# Fitting a minibinder to a methyltransferase DNA-binding protein

The surface our binder covers is largely nonpolar: a helical face of prolines, leucines and methionine, flanked by loops and the start of the chain. It belongs to our target, the methylated-DNA-(protein)-cysteine S-methyltransferase DNA-binding protein from Hyphomicrobium, or possibly one domain of it.

Here is the target: MVLPVKAELLKLLRKIPLGRVASSDRLASELGVPAPLVVMLMGQLSEDERDLVPWHRVVAKGGAIGRGPHRDQQFARLVREGVMVSPAGIVQDLERHMISGFDDKSLLAKAPEEPSKMGGRSRGMKDRP

And here is our starting minibinder, 63 residues long: SNLSRKERIMRKKRKNAAIILAWARRMKKAGVITEEEAKAIKDSVKEWLKSEGFNDAFIDLLD

Structure prediction before any mutation:
């Protein structure tokens, strides 16, 4: 039997845009289920399912990628999409990549590019320290 | 030690399994999921715990 909650999870996963990530906690909140259930279902995805949904875009609340047998593939896929991941497995600039929700505004927002550290604009703000 | 770390990991997995199963019982009682769906969730939790190295005697106690 295919669980209805698993079918809904797969639908949510397909909504996560390229270059963005979603936390397992956010997915659980959207589904109205405990976060451990989402974690279990993610770990039970078949190879065929992993080929059809962007499972690699799911991270822990703090931005940690998975530690299981798919870690290297997740790392490579995220980096290919412009999501930098530290050697410790933590998504960098997490606030820019993490979706805040599954409403259209949150999903359609492009992951913002980090502004250059060369802050030429600060020269024009003479009253700032 | 490594042994203490493994014990903490296993305790967390047991706790998480219990959370899932308690939720499934509540949802079945509330009519949100069917008995068949609740059983499928329980079976999935048991398979998950088997894959994580729990023995069958422990898994059978999770009803």
């Amino acid at each position: 039997m295919v669980l209805p909650v698993k079918a809904e999870l797969l639908k949510l996963l397909r909504k996560i845009p390229l270059g963005r990530v979603a936390s397992s906690d956010r997915l659980a909140s959207e589904l109205g289920v405990p976060a451990p259930l989402v974690v279990m279902l993610m770990g039970q995805l078949s190879e065929d399912e992993r080929d059809l949904v962007p499972w690699h875009r799911v991270v822990a609340k703090g931005g940690a990628i998975g530690r299981g047998p798919h870690r290297d593939q997740q790392f490579a896929r995220l980096v290919r999409e412009g999501v930098m991941v530290s050697p410790a497995g933590i998504v960098q600039d997490l606030e820019r990549h993490m979706i805040s929700g599954f409403d259209d505004k949150s999903l359609l927002a492009k992951a913002p590019e980090e502004p250059s550290k060369m802050g030429g604009r600060s020269r024009g703000m003479k009253d700032r320290p | 030690s490594n042994l203490s770390r493994k014990e903490r990991i296993m305790r967390k997995k047991r706790k998480n399994a219990a959370i899932i199963l308690a939720w499934a019982r509540r949802m079945k009682k509330a009519g949100v999921i069917t008995e068949e769906e609740a059983k499928a969730i329980k079976d999935s939790v048991k398979e998950w715990l088997k894959s994580e190295g729990f023995n069958d005697a422990f898994i059978d106690l999770l009803d």

The target presents P36, L37, M40, L41 and Q44 on the helical face, with M1, L3, P4, V33 and P34 nearby. The binder meets them with its first two helices.

Every structure and effect we discuss is a model's prediction, plausible but untested by experiment. Each candidate carries substitutions made in the best design so far, the incumbent, and is compared with it.

## 1. I20W, A40L and W48V

In the binder, I20 on helix 1 rests against the target's P36, L37 and M40. On helix 2, A40 grazes target M1 and L3, and W48 leans on target M40. With all three replaced, predicted affinity decreases sharply. The model finds no reliable placement for the binder. Tryptophan may crowd position 20, but we cannot separate the three effects.

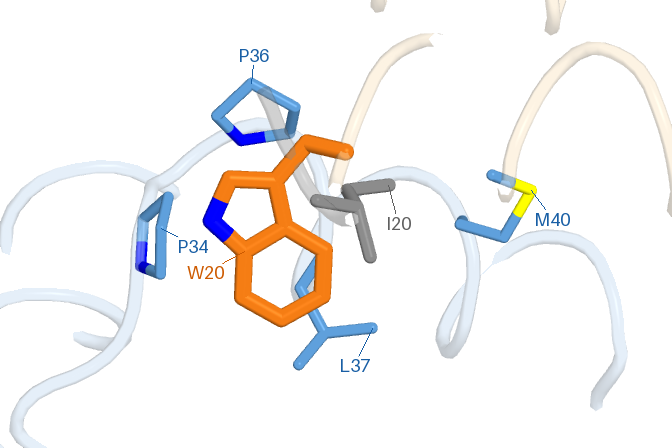
I20W beside target P34, P36, L37 and M40, with the old side chain gray, the new one orange and target residues blue. Here and below, any dashes link polar atoms that lie close in one sampled model; the text follows the consensus of the predictions, so the two can differ.

## 2. E37D, A40G and I41V

Three helix 2 side chains get shorter: E37, which touches target P4; A40, near target M1 and L3; and I41, against target L3. Predicted affinity decreases. The binder's V41 still reaches L3, but D37 and G40 only skim the target's N-terminal segment. Lost reach is a plausible cause, and glycine may also loosen the helix.

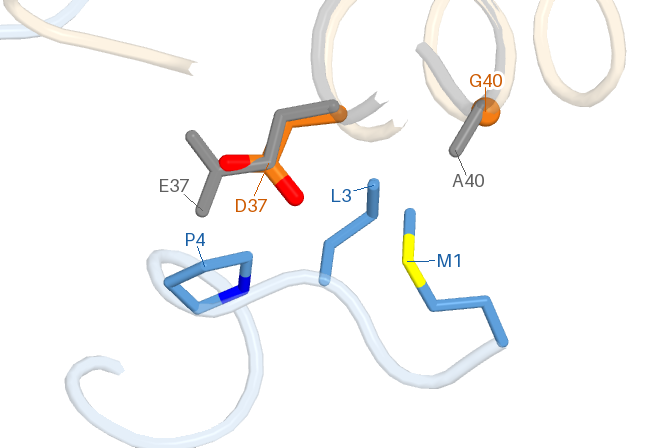
E37D and A40G with target M1, L3 and P4.

## 3. W23Y and V45I

The binder's W23 covers target V33, P34 and L37, while its V45 touches target M40. Predicted affinity is essentially unchanged, so the incumbent stays. Both new residues keep the same partners, presumably because one is still aromatic and the other still a compact, branched hydrocarbon.

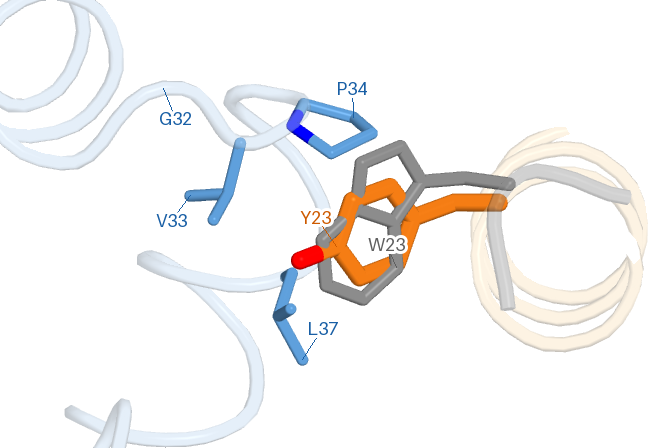
W23Y with target G32, V33, P34 and L37.

## 4. I20Y

Now the binder's I20 alone is replaced, where it meets target P36, L37 and M40. The decrease in predicted affinity is large, and the binder has no convincing position. An aromatic ring probably cannot fit the space that isoleucine fills.

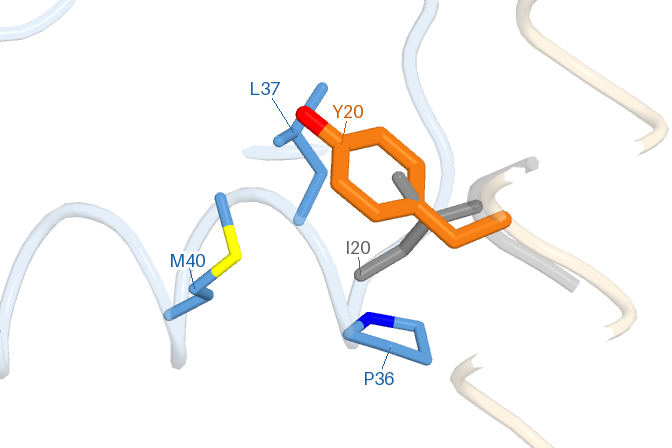
I20Y, laid onto the earlier design's pose, with target P36, L37 and M40.

## 5. V45F

We put phenylalanine in place of the binder's V45, a neighbor of target M40. Predicted affinity decreases steeply, and the model cannot settle on a complex. Since isoleucine was tolerated here, the likely limit is room: enough for one extra carbon, too little for a ring.

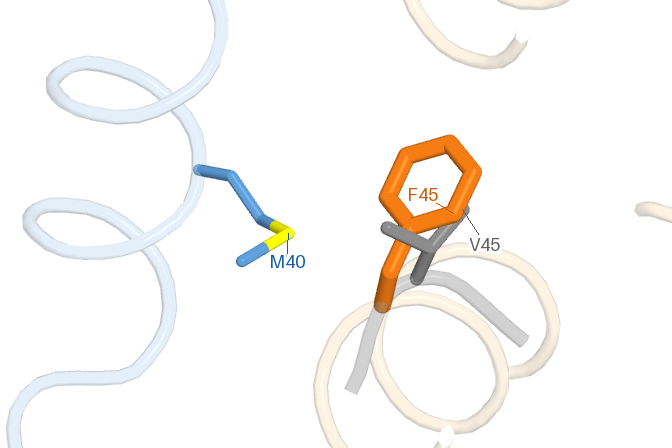
V45F next to target M40.

## 6. W48Q

The binder's W48, lying against target M40, becomes glutamine. This brings a large increase in predicted affinity, and the candidate becomes the incumbent. Q48 keeps the M40 contact and adds a hydrogen bond to target Q44. Elsewhere, binder E37 now reaches target L3, and binder S44 reaches target M40. The slimmer amide seems to supply a polar partner while letting helix 2 sit more snugly.

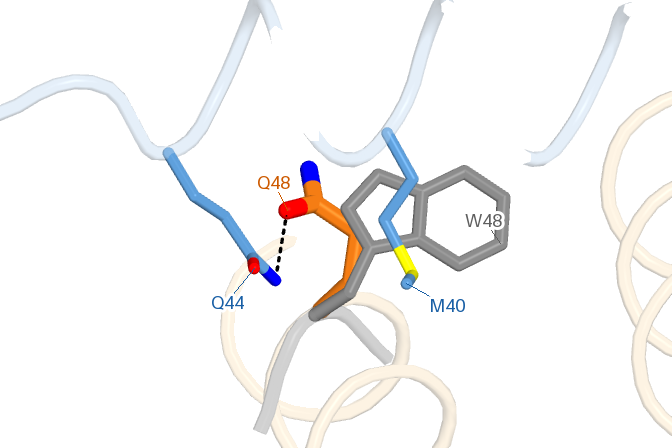
W48Q with target M40 and Q44.

## 7. I20V and S44D

Binder I20 spans target P36, L37 and M40; binder S44 touches M40 and shares a backbone hydrogen bond with target Q44. Changing both decreases predicted affinity greatly. The binder's V20 no longer reaches M40, and its D44 touches M40 but lacks the hydrogen bond. Either loss could matter, as could placing a charge against a nonpolar surface.

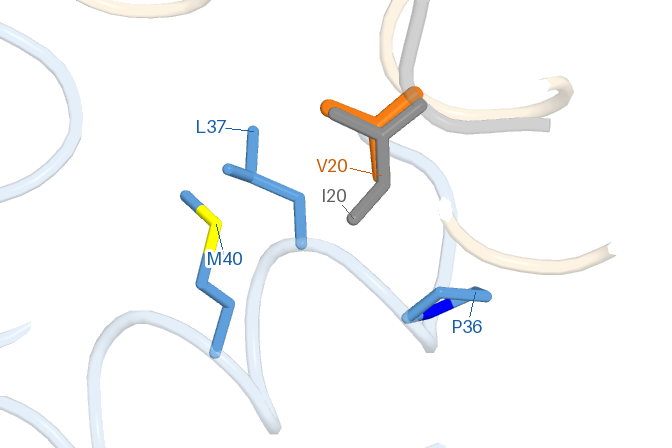
I20V with target P36, L37 and M40.

## 8. W23Y and E37L

Tyrosine again replaces the binder's W23, over target V33, P34 and L37, and leucine replaces its E37, now against target M1, L3 and P4. Predicted affinity shows a large decrease, with no dependable binding arrangement. The earlier tolerance of tyrosine casts suspicion on E37L, although that was a different incumbent.

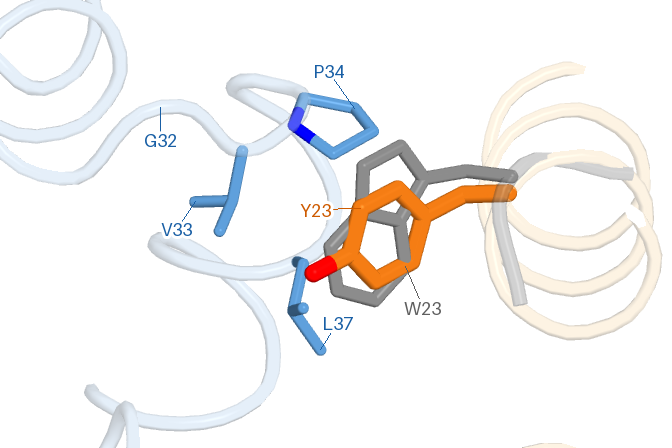
W23Y with target G32, V33, P34 and L37.

## 9. R11A and S44M

Binder R11, on helix 1, has no lasting target contact. Binder S44 has its M40 contact and its backbone hydrogen bond to target Q44. Predicted affinity increases, and we carry both substitutions forward. Alanine also stays clear of the target. Methionine lacks the hydrogen bond in this model but extends across target M40 and L41, so added nonpolar contact is the likelier explanation.

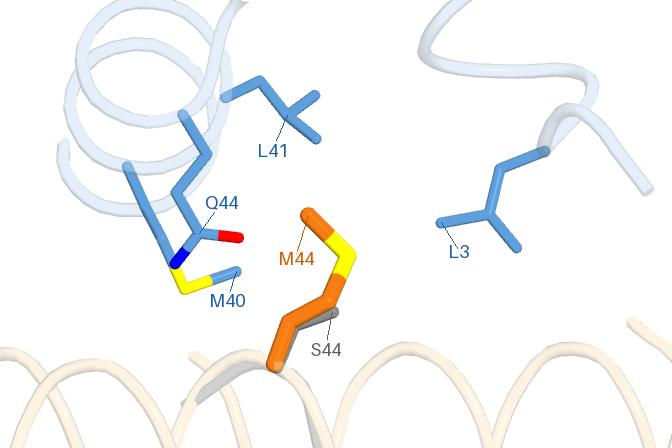
S44M with target L3, M40, L41 and Q44.

## 10. E37Q

The binder's E37, against target M1, L3 and P4, trades its carboxylate for an amide. The result is a decrease in predicted affinity. Glutamine only brushes L3 and P4, despite being similar in length. Charge may matter as well as reach, though the contacts reveal no salt bridge to explain it.

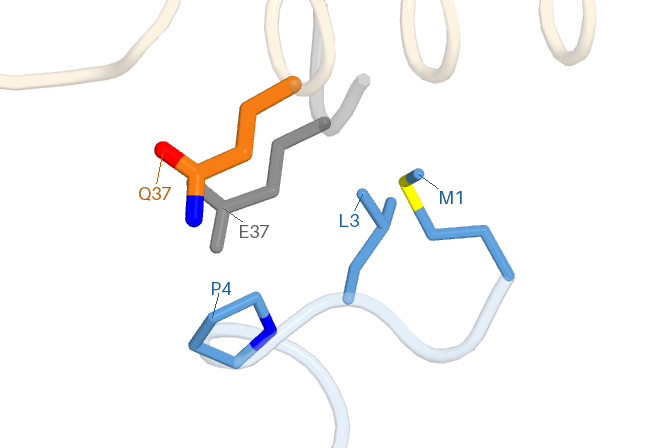
E37Q with target M1, L3 and P4.

## 11. A40L, M44S and D56K

In the binder, A40 touches target L3, M44 covers target M40 and L41, and D56 on helix 3 makes no persistent contact. Predicted affinity decreases for this combination. Leucine adds target M1, and lysine stays off the interface. Serine regains the backbone hydrogen bond to target Q44 but gives up L41, which fits the idea that methionine's reach is useful.

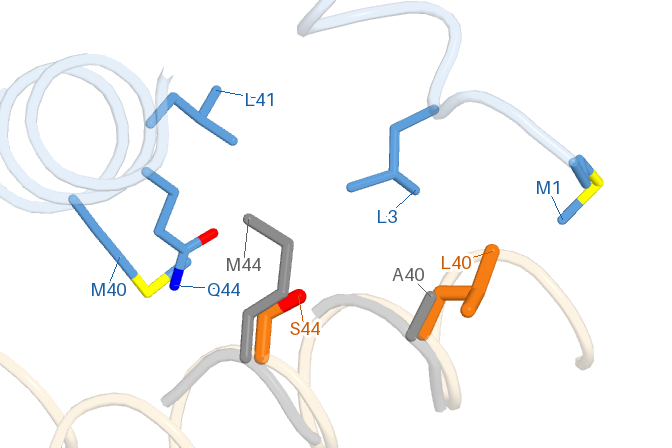
M44S and A40L with target M1, L3, M40, L41 and Q44.

## 12. E36K and Q48W

Binder E36, on helix 2, has no regular partner on the target, while binder Q48 hydrogen-bonds to target Q44. Here predicted affinity decreases. The binder adopts a different pose, with the restored tryptophan against target G32, V33 and P34 and the lysine still out of contact. Losing the amide may remove an anchor, though the charge reversal could contribute.

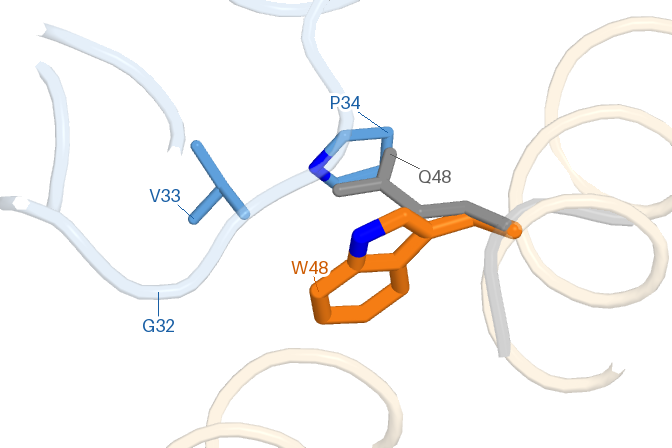
Q48W with target G32, V33 and P34, the old binder laid onto the new pose.

## 13. I41Y and M44N

These substitutions replace the binder's I41, against target L3, and its M44, against target M40 and L41. We see predicted affinity decrease. Tyrosine reaches target L3, V5 and L37, and asparagine touches L3 and hydrogen-bonds to target Q44. However, position 44 leaves M40 and L41, and binder E37 loses L3. The new contacts apparently do not make up for the old.

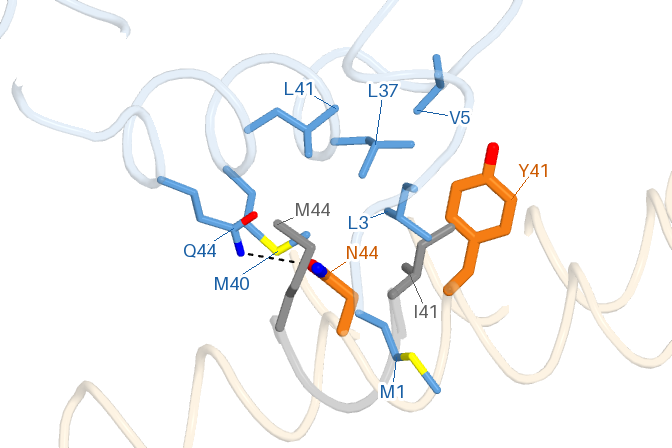
M44N and I41Y with target M1, L3, V5, L37, M40, L41 and Q44.

## 14. I20K

Lysine takes the place of binder I20, amid target P36, L37 and M40. Predicted affinity decreases drastically, and the binder's placement becomes uncertain. Burying a charge is probably costly. Together with the aromatic and valine candidates, this suggests a site selective for both size and nonpolar character.

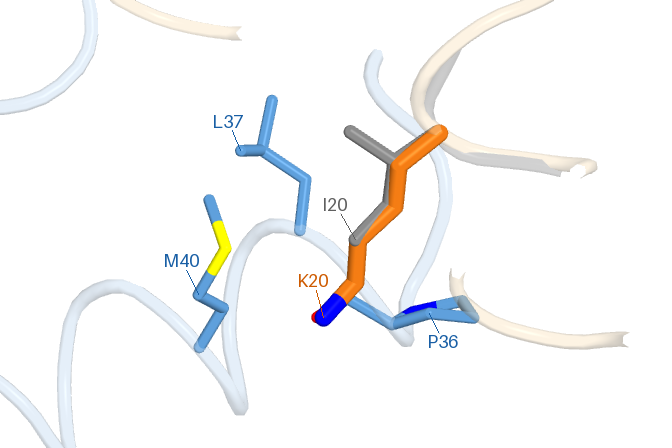
I20K, laid onto the earlier design's pose, with target P36, L37 and M40.

## 15. I9D, A40E and L61S

Binder I9 on helix 1 and L61 on helix 3 have no consistent target contacts; binder A40 touches target L3. Predicted affinity increases, giving us a new incumbent with all three substitutions. Glutamate keeps the L3 contact, and the other two remain off the interface. The contacts do not explain the gain, and we cannot credit any one change.

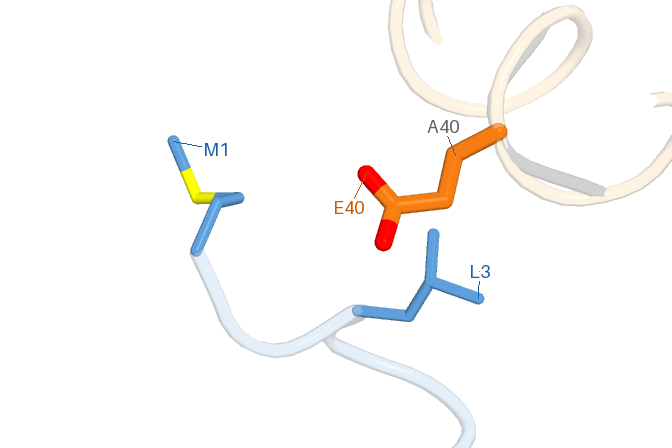
A40E with target M1 and L3.

## 16. M44I

In this incumbent, binder M44 touches target M40, L41 and Q44, and has a backbone hydrogen bond to Q44. Isoleucine produces a large decrease in predicted affinity. It keeps contact with M40 and Q44 but loses L41 and the hydrogen bond, while binder I19 slips off target P36. A short, branched side chain evidently struggles to reach where flexible methionine does.

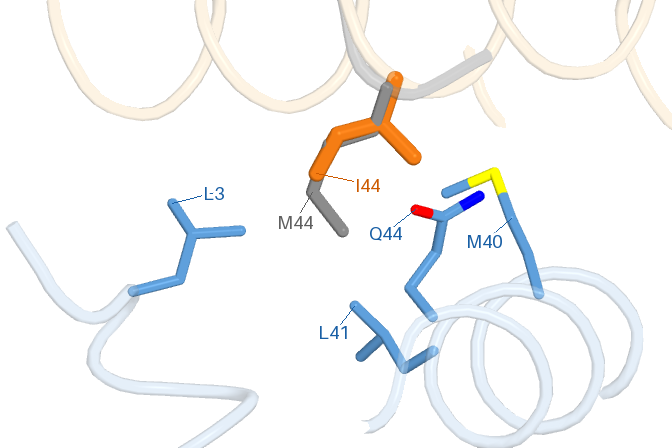
M44I with target L3, M40, L41 and Q44.

## What this target wants

Our best design is candidate 15, carrying I9D, R11A, A40E, S44M, W48Q and L61S. Its predicted affinity is far above that of the start, and its interface is modelled with confidence.

Here is its sequence: SNLSRKERDMAKKRKNAAIILAWARRMKKAGVITEEEAKEIKDMVKEQLKSEGFNDAFIDSLD

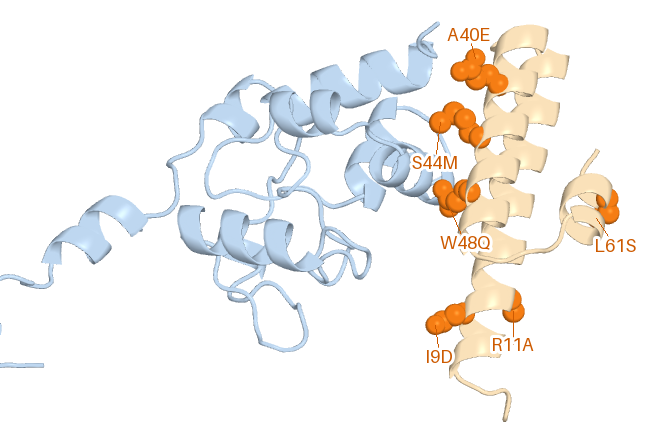
The final complex, with the target pale blue, the binder pale orange and side chains that differ from the start as orange spheres.

On binder helix 1, the predictions favor isoleucine at 20, against target P36, L37 and M40, and an aromatic at 23, over target V33, P34 and L37. Binder N16 and I19 complete the cover of the target's P36, though neither is varied here.

On binder helix 2, they favor glutamate at 37 and retain isoleucine at 41, both against target L3. Around target M40, they prefer long, flexible methionine at 44, reaching target L41; a compact nonpolar residue at 45; and glutamine at 48, hydrogen-bonding to target Q44.

They argue against rings at binder positions 20, 45 and 48, lysine at 20, isoleucine at 44, and replacing the glutamate at 37. Throughout, the model favors side chains that fit this surface closely over those that merely add nonpolar bulk.